An aspartate on a helix, just ahead of a short loop, marks the site studied here on a DUF1893 domain-containing protein from Eubacteriales. The binder is a nanobody, numbered sequentially rather than by an antibody scheme.

Target: MDLLVNKAKEMLIQEKYTCVIINNKNIYTSRDRGVKPLLDWYGTVNLKGASAADKVVGKAAAFLYVLLKVKEVYAGVISEPAYKVLLDYNINVTYDKKVKAIQNRDKTGFCPMETAVWNINNPNNAYNAIIETRKKLMNK

Starting nanobody: QVQLVESGGALVQPGGSLRLSCAASGFTISDYPVRWYRQAPGKEREWVAGMSGTGSYTSYEDSVKGRFTISRDDARNTVYLQMNSLKPEDTAVYYCNVRSGYNYWGQGTQVTVSS

This is the structural model for those sequences.
Amino acid sequence: MDLLVNKAKEMLIQEKYTCVIINNKNIYTSRDRGVKPLLDWYGTVNLKGASAADKVVGKAAAFLYVLLKVKEVYAGVISEPAYKVLLDYNINVTYDKKVKAIQNRDKTGFCPMETAVWNINNPNNAYNAIIETRKKLMNK
Amino acid sequence: QVQLVESGGALVQPGGSLRLSCAASGFTISDYPVRWYRQAPGKEREWVAGMSGTGSYTSYEDSVKGRFTISRDDARNTVYLQMNSLKPEDTAVYYCNVRSGYNYWGQGTQVTVSS
């Protein structure tokens, strides 16, 4: 495991962030839930080759890490489809726990983002589905 | 049918200001990241500024920080780049970019900073 991903993991746990991404120049942190920090950084910063630590990685977050072109991801919890996406795109991945799918808060079904991208295998198509799903969730 | 059209490029003296506009048609730019790039003669196209789809995060290339400001007006479906304290090295064609799942580019607007 790269030194930067170990640093990102330590910061994630000790400072109780939900997402930490480190490149050679900067450290990016967030306590926002879901994919919001990844969407905020994807158009605004260059994270190619960066090391990330993330509390929960579902399939939507995995596609965003592919689009960000990060080198490696540590996940506290990762879903099976997310794990496969990261492997298929040659992103180094470690995790504490792997689950079949990311569930919603009430555990009555999948997280809305997990559902939205469940059957998508193309990162650009996933991006569009993520944006549309986020719009629906923000308008509730 | 999707189109981005930049405007506002001009010849201006050093220290002057310009405001570039990028009007989108055929899709709504809200919720998508928007960016400005520039390309000087004989050089590679380079990123200048970006704004997240949420509008809550902006970032700038080091040489333009404090001088350039990216903004958006979702009601007009338009992105802006306010350029202040312009220098000869800011001379370039400026391109608007929107990522919506496709990577859309405008045709560019020429900015020339010369005494």

All structures and binding effects here are computed predictions, not measurements. Each trial alters the incumbent, the best design so far. Replaced residues belong to the binder, and the partners they touch belong to the target.

## Trial 1

Q: Binder R35 rests against target G43, and R99 hydrogen-bonds to Y42. What does R35->L + R99->H do?

A: The pair is predicted to improve binding and becomes the incumbent. L35 still meets G43, H99 only grazes Y42, and binder S56 gains a hydrogen bond to D40. That bond may help, but neither replacement can be credited alone.

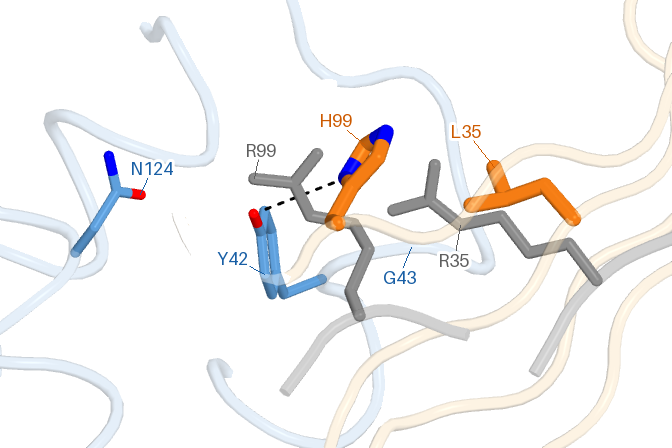
R35->L + R99->H near target Y42, G43 and N124, with old side chains gray, new ones orange and target residues blue. Only one of the repeated predictions is pictured each time, with dashes for its possible hydrogen bonds; the text counts only contacts that most of the models share.

## Trial 2

Q: T54, in CDR2, lightly touches target D40 and R134. How does T54->K fare?

A: Predicted binding is greatly reduced, and no reliable pose emerges. Lysine could pair with D40, but repulsion from R134 may outweigh that.

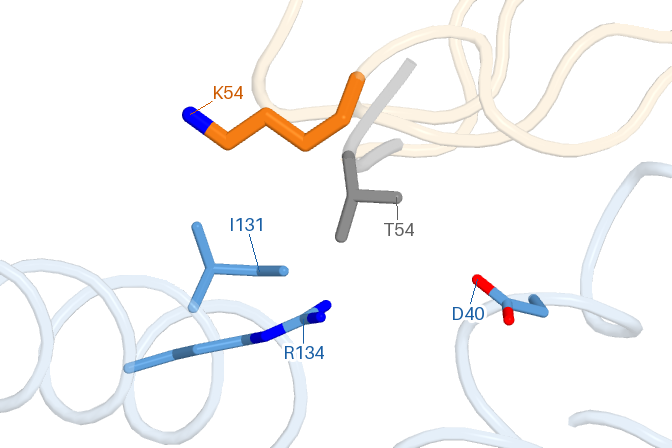
T54->K beside target D40, I131 and R134.

## Trial 3

Q: Binder D31 forms a salt bridge with K135 and contacts Y127 and I131, while P33 lies against Y42, G43 and Y127. What about D31->Y + P33->Y?

A: This is predicted to be very damaging, leaving the placement uncertain. Tyrosine cannot supply the salt bridge, and may be too large for the proline's space.

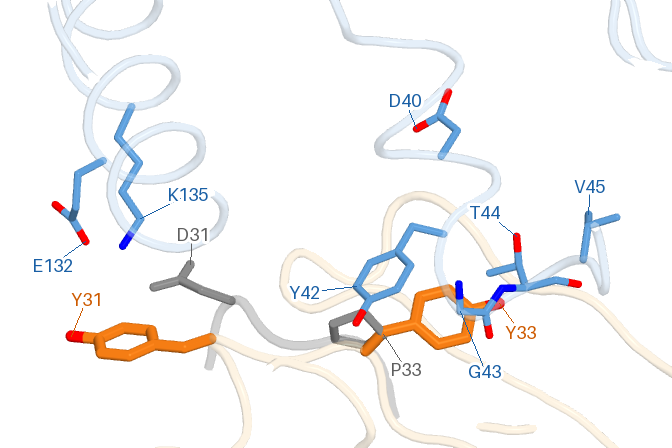
D31->Y + P33->Y overlaid on the incumbent's pose, near target Y42, G43 and K135.

## Trial 4

Q: P33 sits against the target loop, S52 against D40, and H99 at the edge of Y42. What follows from P33->I + S52->W + H99->W?

A: The variant is expected to be a much weaker binder, with no dependable pose. The added bulk probably crowds the interface, though no single culprit is isolated.

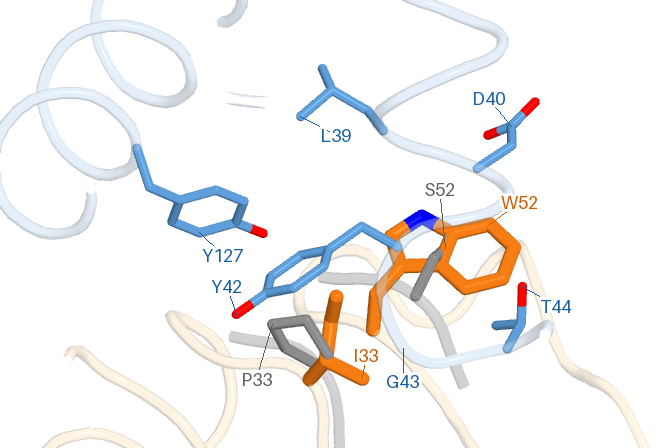
P33->I + S52->W overlaid on the incumbent's pose, near target D40, Y42 and G43.

## Trial 5

Q: In CDR3, S100 has no steady partner, and the G101 backbone hydrogen-bonds to target N124. What does S100->A + G101->Y bring?

A: Predicted binding is improved, and both are carried forward. A100 remains without a partner, Y101 leans on N124, and binder T54 now reaches L39. The extra packing may account for the gain.

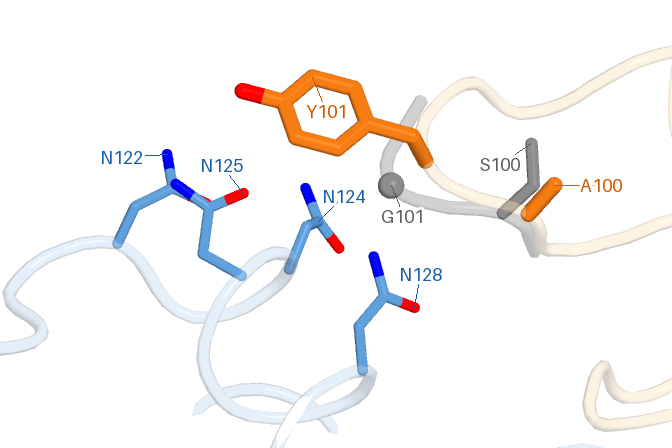
S100->A + G101->Y near target N124 and N128.

## Trial 6

Q: Binder H99 hardly reaches Y42. What happens with H99->L?

A: It is predicted to be advantageous and joins the incumbent. L99 packs against Y42, although T54 loses its contact with L39. A nonpolar side chain probably suits the aromatic ring better.

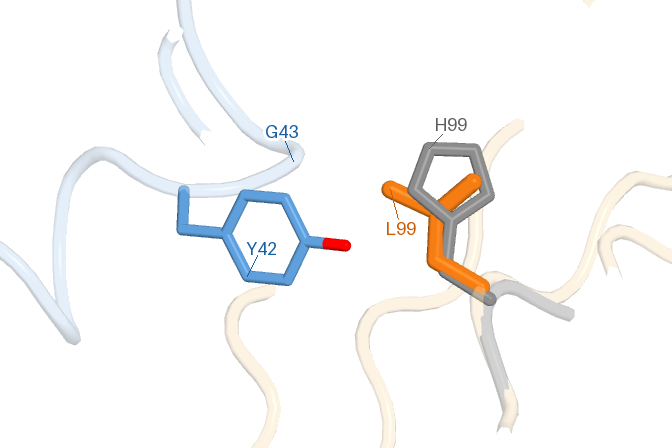
H99->L beside target Y42 and G43.

## Trial 7

Q: Binder S56 hydrogen-bonds to D40. How does S56->Y compare?

A: It is expected to hurt badly. Y56 merely brushes D40 and M138. Serine's short reach apparently places a hydroxyl at the carboxylate, which tyrosine overshoots.

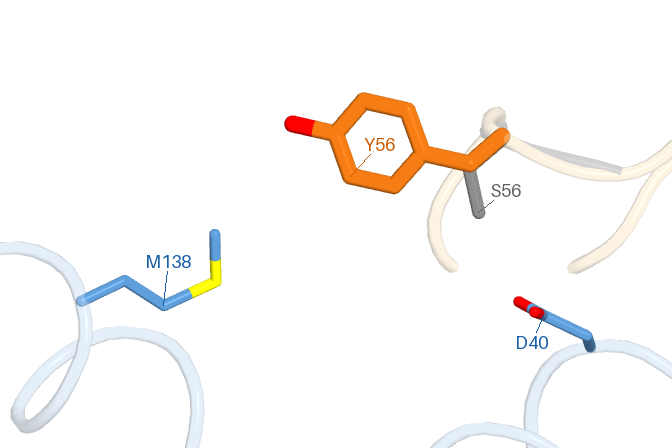
S56->Y with target D40 and M138.

## Trial 8

Q: Binder Y32 contacts Y127 and N128, Y57 covers D40, W41 and T44, and S59 hydrogen-bonds to the T44 backbone. What of Y32->L + Y57->G + S59->G?

A: The set is predicted to impair binding severely, and no trustworthy pose results. Losing two rings and a serine hydroxyl likely strips away too much packing and hydrogen bonding.

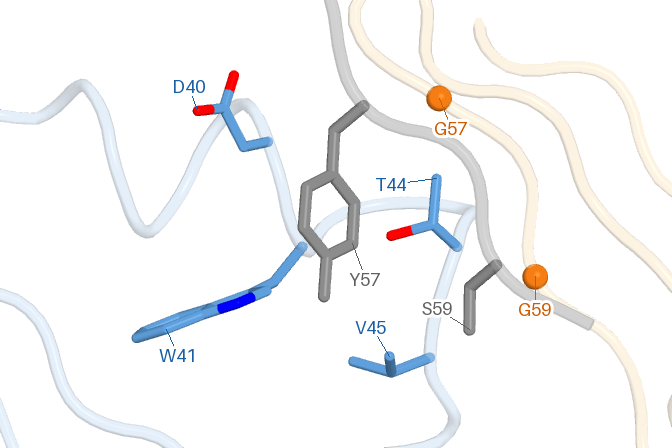
Y57->G + S59->G near target D40, W41, T44 and V45.

## Trial 9

Q: V34 has no steady target contact, G50 skims G43 and T44, and S59 bonds to T44. What does V34->L + G50->F + S59->G do?

A: Predicted binding falls sharply, and the placement is unresolved. Phenylalanine may collide with the target loop, while glycine gives up the serine's hydrogen bond.

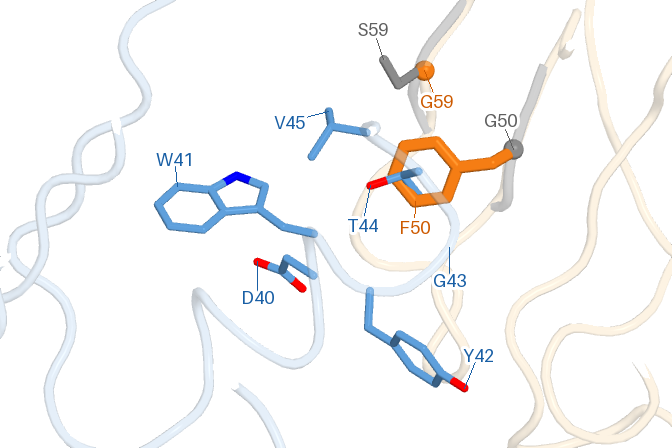
G50->F + S59->G overlaid on the incumbent's pose, near target G43 and T44.

## Trial 10

Q: Binder D31 pairs with K135 close to the like-charged E132, and Y32 contacts Y127 and N128. How does D31->E + Y32->T turn out?

A: A far weaker binder is expected, with no convincing pose. The charge survives, so glutamate's extra length or the missing ring may be responsible.

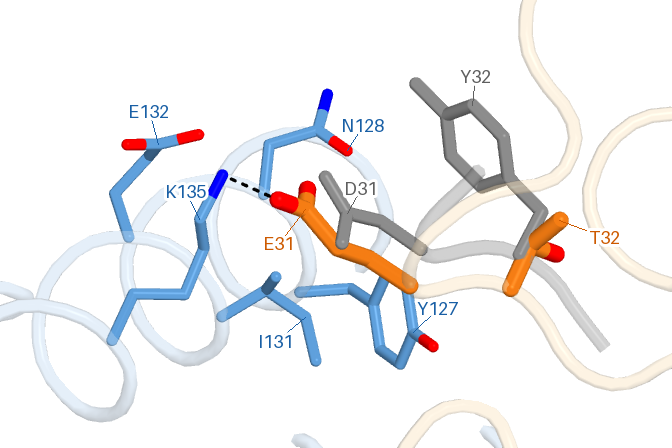
D31->E + Y32->T near target Y127, N128, E132 and K135.

## Trial 11

Q: Binder L35 rests on G43, Y101 rests on N124, and T54 grazes D40, I131 and R134. What comes of L35->R + T54->I + Y101->E?

A: Predicted binding is greatly improved, and all three enter the incumbent. The restored R35 hydrogen-bonds to the G43 backbone, I54 packs against L39, D40 and R134, and E101 keeps the N124 contact. Binder S52 also gains a hydrogen bond to D40. Better packing and the new bonds may both contribute.

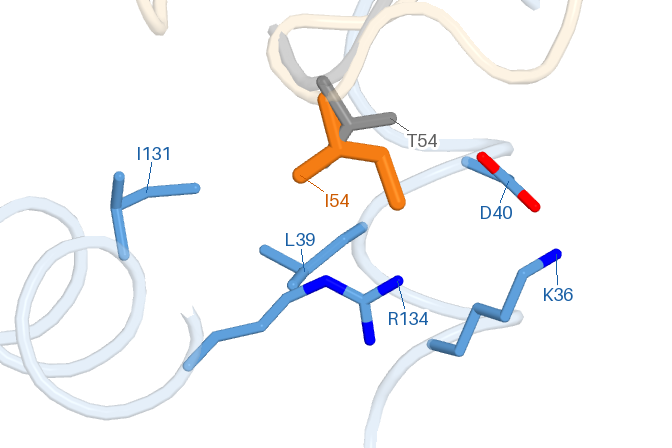
T54->I among target L39, D40, I131 and R134.

## Trial 12

Q: Binder S52 bonds to D40, while M51 and G53 lightly touch T44 and Y127, respectively. What about M51->N + S52->K + G53->V?

A: These are predicted to be highly damaging, and the pose becomes unreliable. Lysine complements D40 in charge, but larger side chains may not fit this stretch of CDR2.

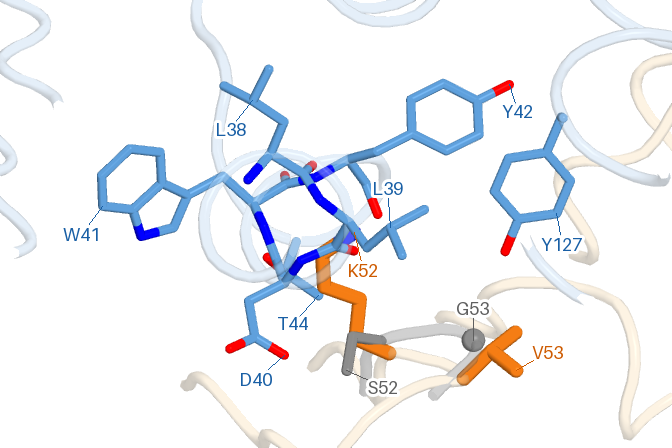
S52->K + G53->V overlaid on the incumbent's pose, near target D40 and Y127.

## Trial 13

Q: Binder I54 lies against L39, D40 and R134. What does the reversion I54->T do?

A: Predicted binding is much reduced. T54 hydrogen-bonds to D40 but loses the packing on L39 and R134, and binder D31 loses its contacts with Y127 and I131. This single replacement suggests that nonpolar packing here is worth more than another hydrogen bond.

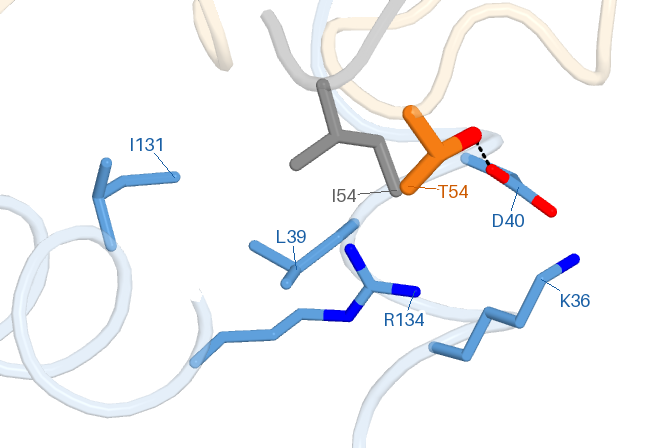
I54->T beside target L39, D40 and R134.

## Trial 14

Q: Binder D31 pairs with K135, and S52 bonds to D40. How does D31->A + S52->H fare?

A: It is expected to hurt greatly, and no credible pose is found. Alanine forfeits the salt bridge, and histidine may crowd D40.

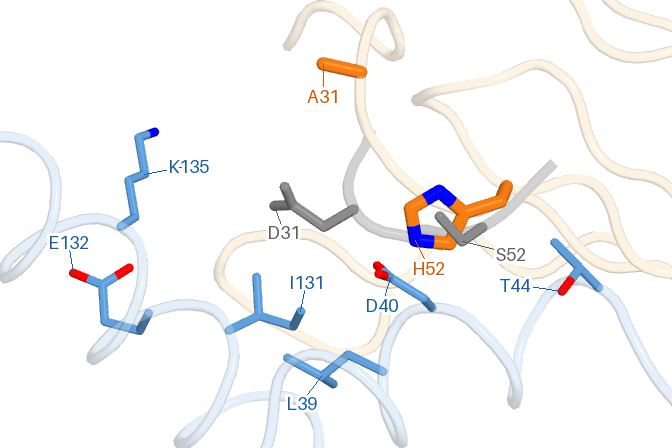
D31->A + S52->H near target D40 and K135.

## Trial 15

Q: Binder D31 contacts Y127, I131 and K135, and I54 contacts L39, D40 and R134. What happens with D31->Y + I54->T?

A: The pair is predicted to impair binding. Y31 trades the salt bridge for a hydrogen bond to E132 while still touching Y127, I131 and K135. T54 bonds to D40 and touches L39, but binder Y32 and S52 lose their hydrogen bonds. The drop is milder than with I54->T alone, so tyrosine at 31 need not be harmful itself.

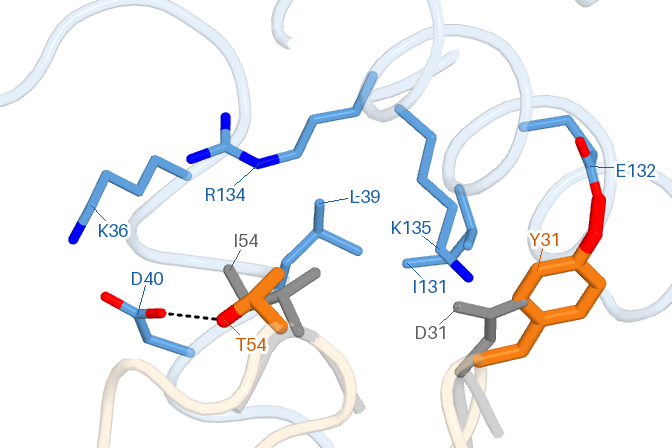
D31->Y + I54->T near target D40, E132, R134 and K135.

## Trial 16

Q: Binder Y32 packs against Y127 and bonds to N128, and R35 bonds to the G43 backbone. What does Y32->R + R35->K do?

A: Predicted binding is strongly reduced. R32 keeps both contacts, whereas K35 scarcely reaches G43. An earlier incumbent managed with L35 and no such bond, so the contacts do not fully explain the drop.

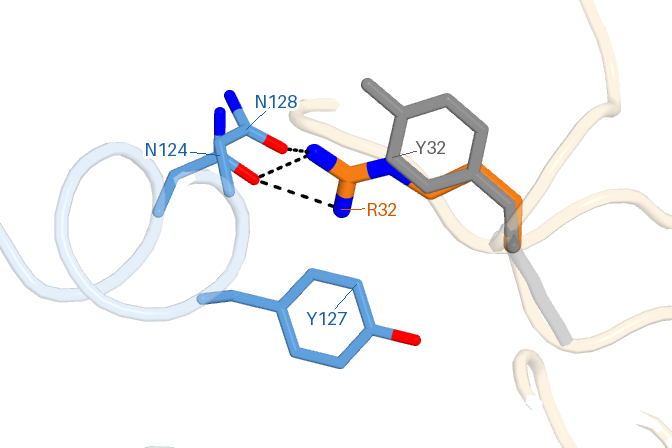
Y32->R beside target N124, Y127 and N128.

## Trial 17

Q: Binder S59 rests against T44 and hydrogen-bonds to its backbone. What about S59->L?

A: A weaker binder is expected. L59 only brushes T44 and V45, and the missing hydroxyl is the likely cause.

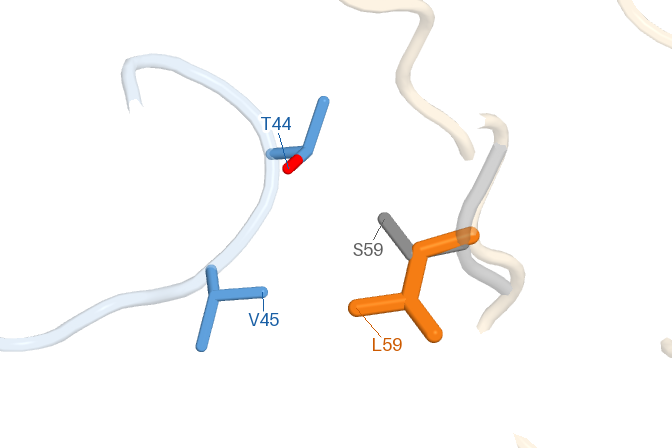
S59->L beside target T44 and V45.

## What the target wants

The best design comes from trial 11 and is predicted to bind far better than the start, carrying T54->I + R99->L + S100->A + G101->E.

Final nanobody: QVQLVESGGALVQPGGSLRLSCAASGFTISDYPVRWYRQAPGKEREWVAGMSGIGSYTSYEDSVKGRFTISRDDARNTVYLQMNSLKPEDTAVYYCNVLAEYNYWGQGTQVTVSS

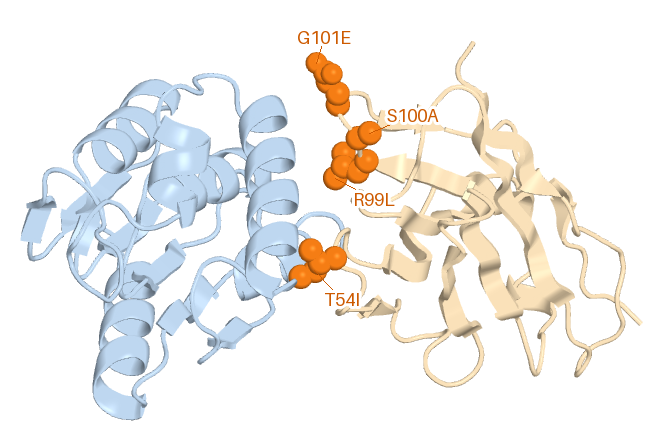
The final complex, with the target pale blue, the binder pale orange and side chains that differ from the start as orange spheres.

The predictions favor nonpolar side chains at two binder positions: isoleucine at 54, against target L39, D40 and R134, and leucine at 99, against Y42. They also favor small hydroxyl side chains at 56, bonding to D40, and at 59, bonding to the T44 backbone.

Other preferences are less certain because they were tested only in combination. These are serine at 52 for D40, tyrosines at 32 and 57 for Y127 and W41, proline at 33 and arginine at 35 for the loop around G43, and aspartate at 31 for K135. Position 101 contacts N124 as either tyrosine or glutamate.

The predictions argue against lysine or threonine at 54, against giving up the serines at 56 and 59, and, more tentatively, against added bulk at 33, 50, 52 and 53.